Substitutions in an antibody Fv modelled against a bacterial DUF2442 protein

The target was a bacterial DUF2442 domain-containing protein: MNPRVKAVKPNPDYTITLVFTNGEVKRFDVKPYLHVGIFRQLKDKSIFNSVKPFLGSVQWEHGQDFCPDTLYMDSVPEAA

The starting Fv, numbered sequentially along each chain: VH: EVQLQQSGAEIVRSGASVKLSCAASGFPVTRMIVHWVKQRPEQGLEWIGWIFSLFDVTAYAPKFQGKATMTADTSSNTAYLQLSRLTSEDTAVYFCNGRAVFVKGPLKTYWGQGTTLTVSS VL: DVLMTQTPLSLPVSLGDQASISCRSSQSFLEFNPYNLLEWYLQKPGQSPKLLIYKISNRYSGVPDRFSGSGSGTDFTLKISRVEAEDLGVYYCFQAVQLPNTFGGGTKLEIK

Predicted structure:
Amino acid sequence: MNPRVKAVKPNPDYTITLVFTNGEVKRFDVKPYLHVGIFRQLKDKSIFNSVKPFLGSVQWEHGQDFCPDTLYMDSVPEAA
Amino acid sequence: EVQLQQSGAEIVRSGASVKLSCAASGFPVTRMIVHWVKQRPEQGLEWIGWIFSLFDVTAYAPKFQGKATMTADTSSNTAYLQLSRLTSEDTAVYFCNGRAVFVKGPLKTYWGQGTTLTVSS
Amino acid sequence: DVLMTQTPLSLPVSLGDQASISCRSSQSFLEFNPYNLLEWYLQKPGQSPKLLIYKISNRYSGVPDRFSGSGSGTDFTLKISRVEAEDLGVYYCFQAVQLPNTFGGGTKLEIK
Repeated sequence: MNPRVKAVKPNPDYTITLVFTNGEVKRFDVKPYLHVGIFRQLKDKSIFNSVKPFLGSVQWEHGQDFCPDTLYMDSVPEAA
Repeated sequence: EVQLQQSGAEIVRSGASVKLSCAASGFPVTRMIVHWVKQRPEQGLEWIGWIFSLFDVTAYAPKFQGKATMTADTSSNTAYLQLSRLTSEDTAVYFCNGRAVFVKGPLKTYWGQGTTLTVSS
Repeated sequence: DVLMTQTPLSLPVSLGDQASISCRSSQSFLEFNPYNLLEWYLQKPGQSPKLLIYKISNRYSGVPDRFSGSGSGTDFTLKISRVEAEDLGVYYCFQAVQLPNTFGGGTKLEIK
């Protein structure tokens, strides 16, 4: 089981910075999803900035979320 | 060069509280994950928890929940470990360890020199 | 909690010997590939612990290549190919794979 999200902060460039339960800090790029289904709402910065930890992943205020394994495997170490 | 300088030895009465410090130089404490580690006399290492103050996030070992409080102060670039309701079981050396984040390359970690706490009855 | 059991508790050696220290976890880490945060530390008397190996097998900066780490699942090993006087002290394994993070009980490497 991959590490789970413990904290998240949104960035201005439509990436999110994640702190995982094992202490890793990684960045996940949301931009590829901004034209897909309910994720289109995240283009609104007020909605994008609503992201918070939820059930080992993240969730935005309108219910957008990701599989926890996707967040861990597809994010990159911060500063890469 | 990055250094972690811990506060000096403390002798504190049973039942009181103490706040130990771990001052960083050469790198922002907000960009470190700071671990705290306890070592009782003639015993092994115990993990207390970690703090990542940029995100206001902590993790504690269950044994230390309610006993230990980790904080950091950006203006002094210092991490703190507060221990409450001290007993003889709290007599130990306490170490801080900082792990740099937001830097390229291999892992970089730094240890403080340790602070000896003695709890008197 | 993940219990990390080290063996032996004490390992007497002669200088130049090979040494092998075992760390066994109470739960398997196979599910956490590729980011198993399993580390080895050396603590000399009166000093802070020093990182030797991180992520099971990566040597930390400045650590001699006579130190190697290996393992998977529940079984992890630190090997020292030729022990030098500077290697004496207490070795600890540490897991940061699950909360709470935990240390092994330690293995004292000492001269016969």

All structures and effects described here were computed by a predictive model, not measured.

The first candidate combined heavy V101→M with light N33→H, and its predicted interface became weaker. Heavy V101 in CDR-H3 had rested against target V25, while light N33 in CDR-L1 grazed target N2. The variant could not be placed reliably. Either larger side chain may have fitted poorly, but the starting design remained the parent without revealing which.

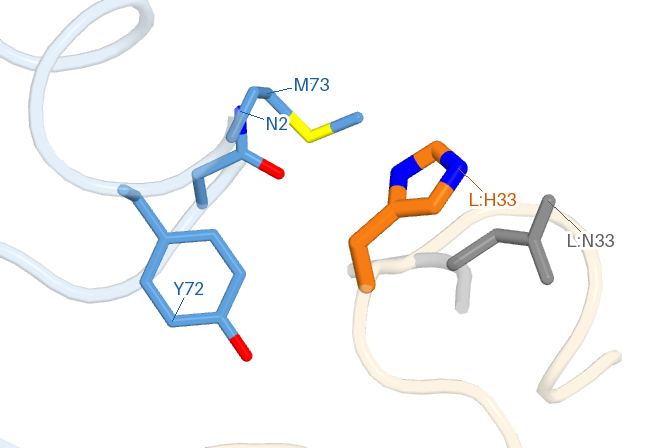
Light N33→H near target N2, Y72 and M73, with the old side chain gray, the new one orange and target residues blue, as in all close-ups. Here and below, any dashes link polar atoms that lie close in one sampled model; the description keeps to bonds found in a majority of the models.

With heavy L54→Y, the candidate was expected to bind less tightly than the parent. This CDR-H2 leucine had only brushed target K9, yet tyrosine left the complex without a dependable pose. That faint contact did little to explain the loss.

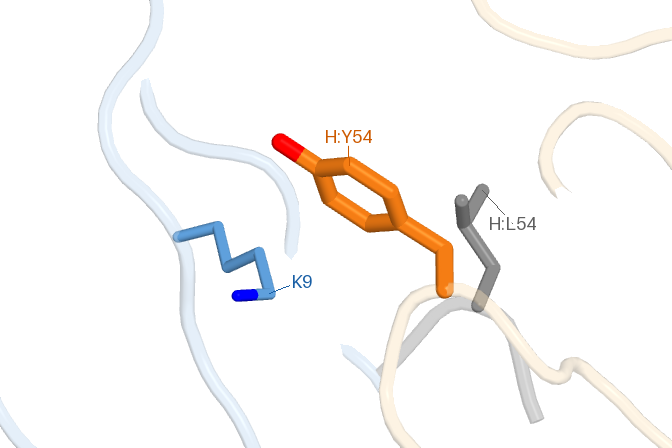
Heavy L54→Y beside target K9.

Introducing heavy I33→E and heavy F102→V lowered the predicted affinity. I33 in CDR-H1 had lain against target G23, and F102 in CDR-H3 against target V25 and E78. No convincing pose emerged. Burying a charge or removing a broad ring could each have been costly.

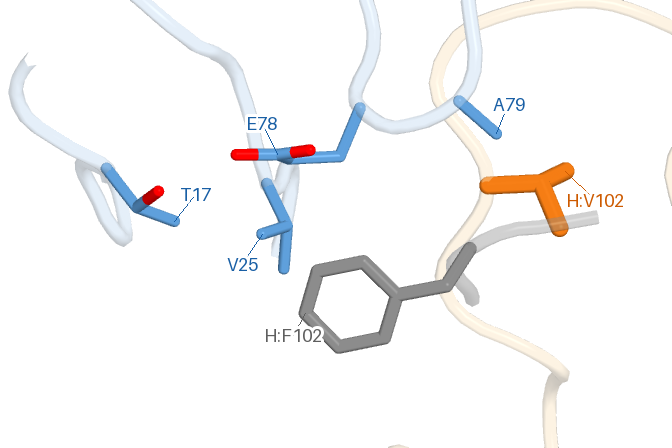
Heavy F102→V laid onto the parent's pose, with target T17, V25, E78 and A79.

The modelled grip of the light P34→S candidate was far tighter than before. The CDR-L1 proline had made no consistent contact, whereas serine sat against target P3. Neighbouring light N33 gained a backbone hydrogen bond to target N2, heavy W50 reached target N22, and heavy I33 met target V25, although heavy F102 lost that residue. Proline restricts the backbone and lacks an amide hydrogen, so replacing it plausibly let the loop settle against the target's N-terminus. This candidate became the parent.

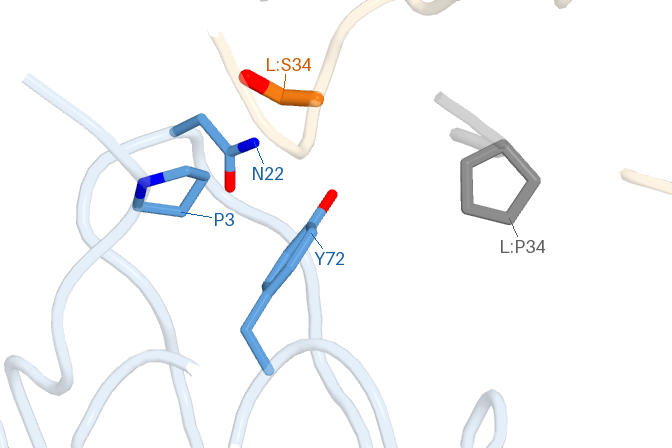
Light P34→S with target P3, N22 and Y72, the old binder laid onto the new pose.

Modelled with the target, the candidate carrying light E31→L and light N101→L appeared to be a stronger binder. Position 31 in CDR-L1 skimmed target N2 both before and after. In CDR-L3, leucine 101 packed against target N22, which asparagine had hardly reached. Heavy F102 regained target V25, while light Q98 lost its packing and hydrogen bond with target M1. Better filling beside N22 was a plausible cause, though neither substitution was tested alone. Both were carried forward in the new parent.

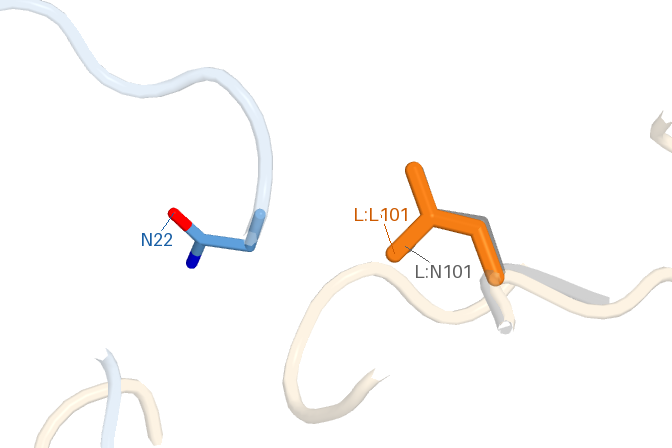
Light N101→L beside target N22.

Under heavy V101→S and heavy V103→A, the computed interface became much weaker. Serine retained only a trace of V101's contact with target V25. V103 had grazed target A79 and A80, and alanine grazed only A79. Heavy F102, between them, lost target T17. Trimming both valines probably removed nonpolar surface and support for CDR-H3.

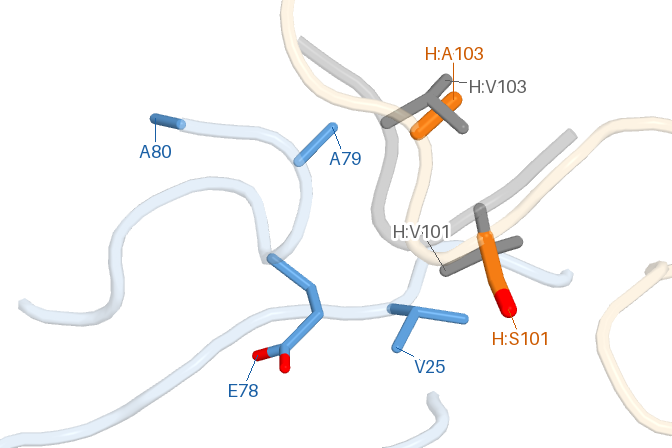
Heavy V101→S and V103→A with target V25, E78, A79 and A80.

The candidate with heavy W50→K and light L37→M was predicted to bind far less tightly. W50 in CDR-H2 had covered target K6, V19, T21, N22 and G23 and hydrogen-bonded to the T21 backbone, while L37 in CDR-L1 lay against target E24. The variant found no reliable pose. Lysine could hardly reproduce that broad ring and would bring positive charge near target K6, although the methionine may also have contributed.

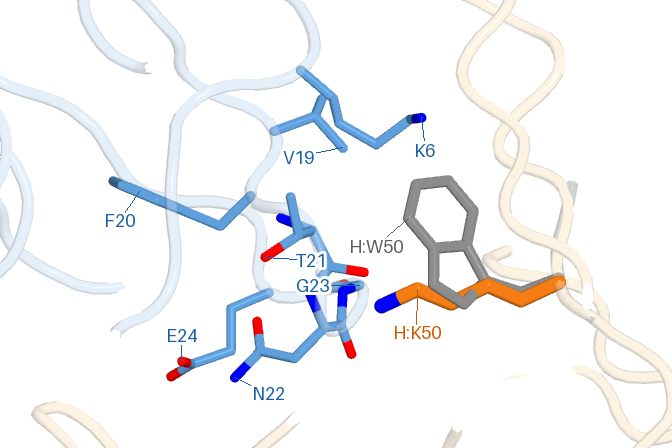
Heavy W50→K laid onto the parent's pose, with target K6 and V19 through E24.

Introducing heavy F55→R sharply lowered the predicted affinity. This CDR-H2 phenylalanine had spanned target A7, V8, K9, T17 and V19 on the strands, and with arginine the placement became uncertain. A charged group was probably ill suited to this largely nonpolar patch, especially beside target K9.

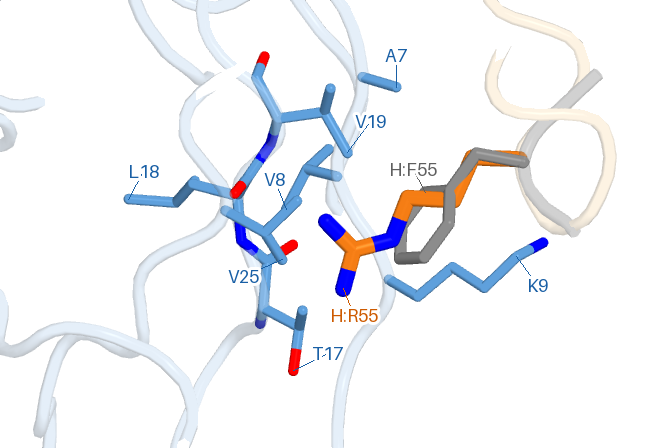
Heavy F55→R laid onto the parent's pose, with target A7, V8, K9, T17, L18, V19 and V25.

With heavy R31→G, the modelled grip was far looser. Neither residue at this CDR-H1 position touched the target consistently, so direct contacts offered no explanation. Elsewhere, heavy F102 lost target T17 and V25, and light N33 lost a hydrogen bond to target D69. Glycine's flexibility, or the missing arginine side chain, may have unsettled the surrounding loops.

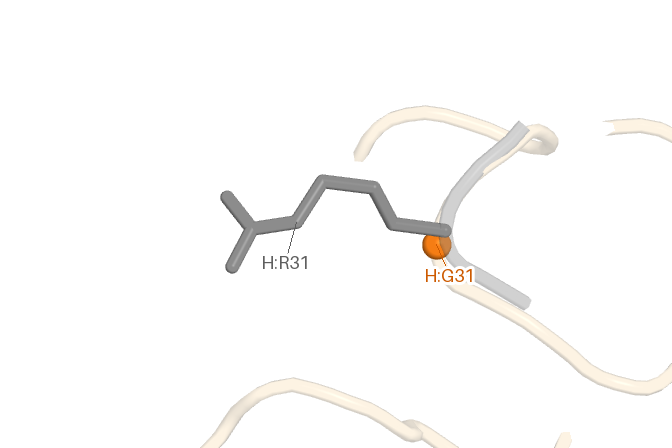
Heavy R31→G, with no target residue close enough to draw.

The candidate pairing heavy F55→L with light L101→F seemed, in the model, about as good a binder as the parent. Leucine 55 kept target A7 and K9 but gave up V8, T17 and V19, while phenylalanine 101 still met target N22. Light Q98 recovered its hydrogen bond to the target M1 backbone, whereas heavy F102 lost target V25 and light A96 lost a hydrogen bond to N22. Both sites apparently tolerated another hydrophobic residue, though opposing effects could have cancelled. The parent was retained.

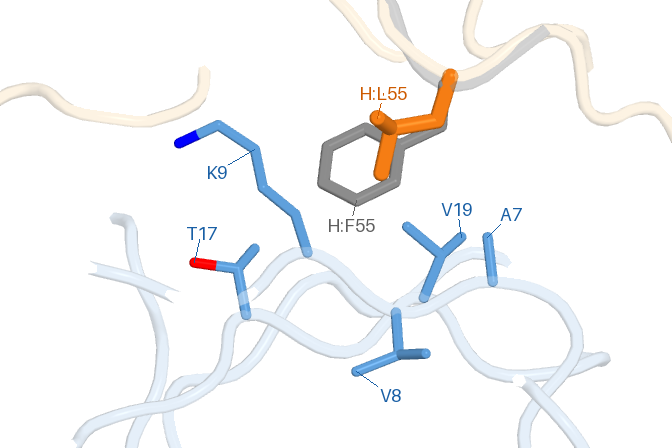
Heavy F55→L with target A7, V8, K9, T17 and V19.

Under heavy F52→I, the predicted interface weakened greatly. The CDR-H2 phenylalanine had bridged target V19 and V25, but isoleucine reached only V19, and heavy F102 also slipped off V25. Hydrophobicity alone was evidently insufficient, and the ring's reach and flat shape probably mattered.

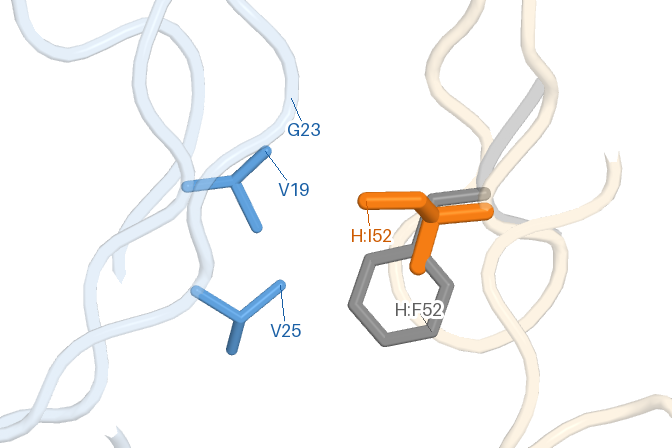
Heavy F52→I with target V19, G23 and V25.

The heavy F52→Y candidate was expected to bind less tightly than the parent. Tyrosine preserved contact with both target valines, V19 and V25, although heavy F102 again lost V25. Keeping the ring may explain why the penalty was smaller than with isoleucine, while the added hydroxyl perhaps crowded this nonpolar site.

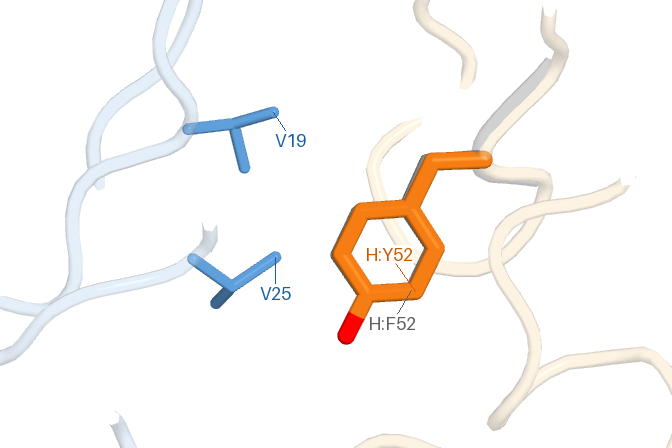
Heavy F52→Y with target V19 and V25.

Introducing heavy W50→Y and light L101→T greatly reduced the computed affinity. No trustworthy pose remained to replace W50's broad contact around target T21 or L101's packing against target N22. Both residues had bordered the same target turn, so shrinking them together may have left it poorly covered. Their separate costs were unresolved.

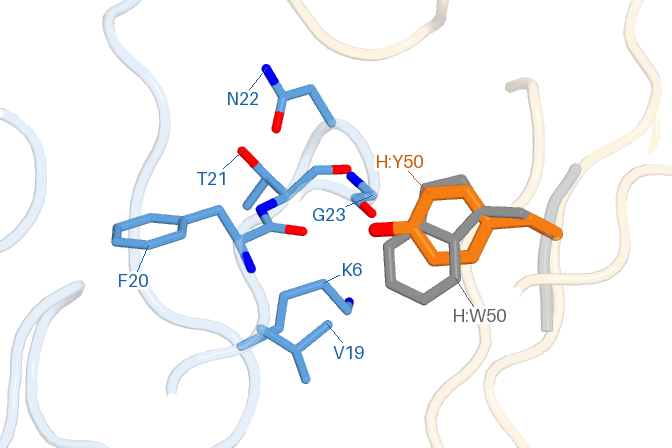
Heavy W50→Y laid onto the parent's pose, with target K6 and V19 through G23.

With heavy F102→L and heavy K104→Y, the predicted grip was looser. Leucine held target V25 and E78 but lost T17. Tyrosine 104, also in CDR-H3, lay against target A79 and A80, where lysine had made no lasting contact. The added contact with the target's tail may have been worth less than the ring's reach to the strand, though the pair could not be separated.

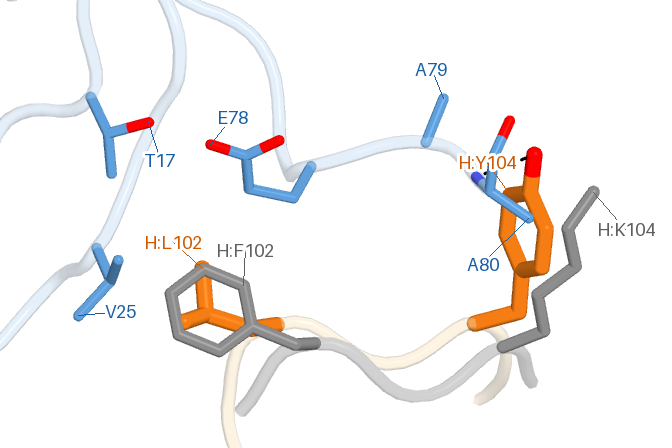
Heavy F102→L and K104→Y with target T17, V25, E78, A79 and A80.

In the modelled complex, the light A96→L candidate looked like a weaker binder. This CDR-L3 position kept its backbone hydrogen bond to target N22, and heavy F102 even gained a backbone hydrogen bond with target A80. The contacts did not account for the decline, although the extra bulk may have strained the loop.

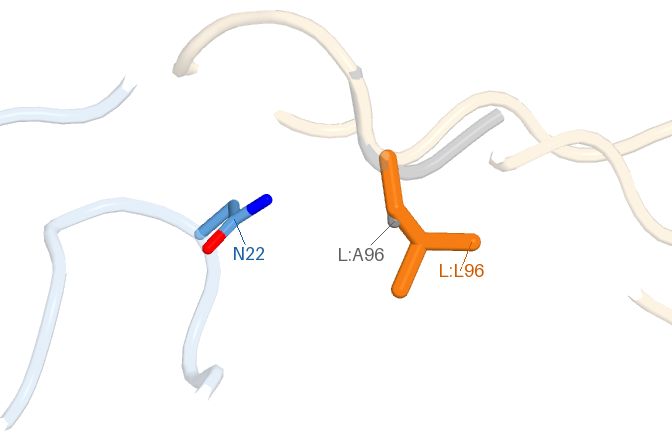
Light A96→L beside target N22.

Under heavy L54→V and heavy F102→E, the predicted interface became far weaker. L54 had only skimmed target K9, whereas F102 had covered target T17, V25 and E78. The variant could not be positioned with confidence. Glutamate would put a negative charge beside target E78 and remove nonpolar packing, making it the likelier cause, though it was not isolated.

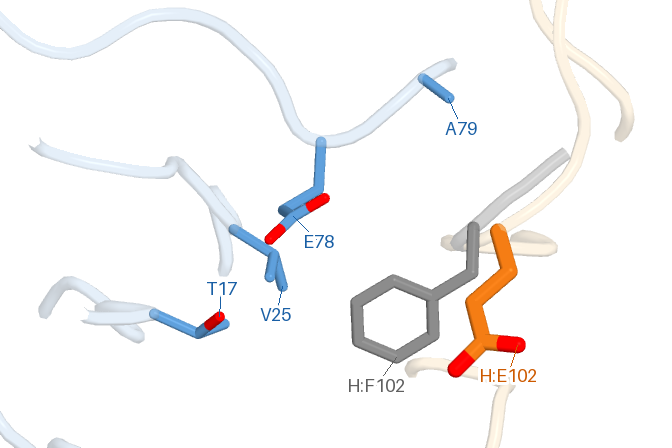
Heavy F102→E laid onto the parent's pose, with target T17, V25, E78 and A79.

The candidate with heavy V103→A and light L101→E was expected to bind much less tightly. V103 had lightly touched target A79 and A80, and L101 had rested on target N22. Again the pose was uncertain. Burying glutamate beside N22 could have been costly, but V103→A had also appeared in an earlier, much weaker candidate and could have shared responsibility.

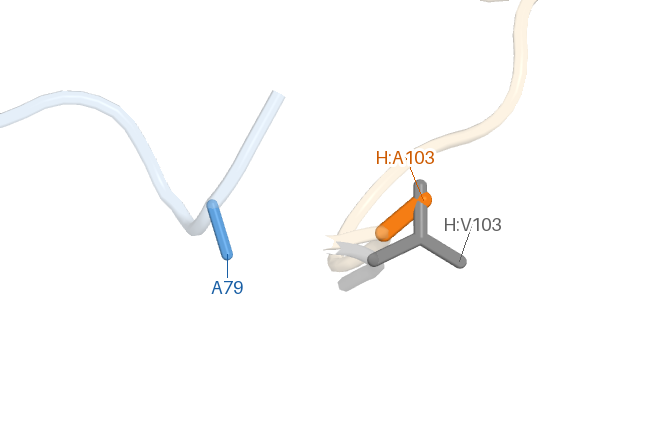
Heavy V103→A laid onto the parent's pose, near target A79.

The best design overall carried light E31→L, P34→S and N101→L with an unchanged heavy chain. It was predicted to bind far better than the starting design, with moderate confidence in its interface.

Its sequence was: VH: EVQLQQSGAEIVRSGASVKLSCAASGFPVTRMIVHWVKQRPEQGLEWIGWIFSLFDVTAYAPKFQGKATMTADTSSNTAYLQLSRLTSEDTAVYFCNGRAVFVKGPLKTYWGQGTTLTVSS VL: DVLMTQTPLSLPVSLGDQASISCRSSQSFLLFNSYNLLEWYLQKPGQSPKLLIYKISNRYSGVPDRFSGSGSGTDFTLKISRVEAEDLGVYYCFQAVQLPLTFGGGTKLEIK

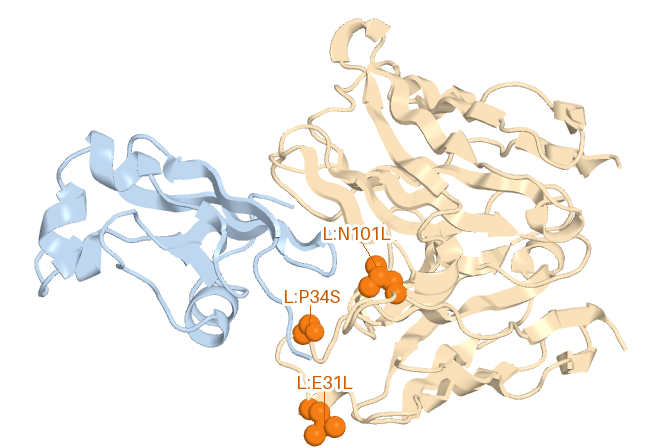
The final complex, with the target pale blue, the binder pale orange and side chains that differ from the start as orange spheres.

The predictions favored nonpolar coverage of the target's strands around V19 and V25. Phenylalanine suited heavy 52 best, and heavy 55 appeared to need a hydrophobic residue, with leucine tolerated in a paired change. Paired substitutions also supported keeping heavy W50 over the turn at target T21 to G23, and heavy V101 and F102 against target V25. On the light chain, the predictions favored serine over proline at 34, with N33 hydrogen-bonding to target N2 and D69, a small residue at 96, and probably a sizeable hydrophobic residue at 101 beside target N22. They argued against placing charges at these packed sites, trimming the CDR-H3 side chains, or changing heavy R31 to glycine or heavy L54 to tyrosine, even though those two residues made little or no contact.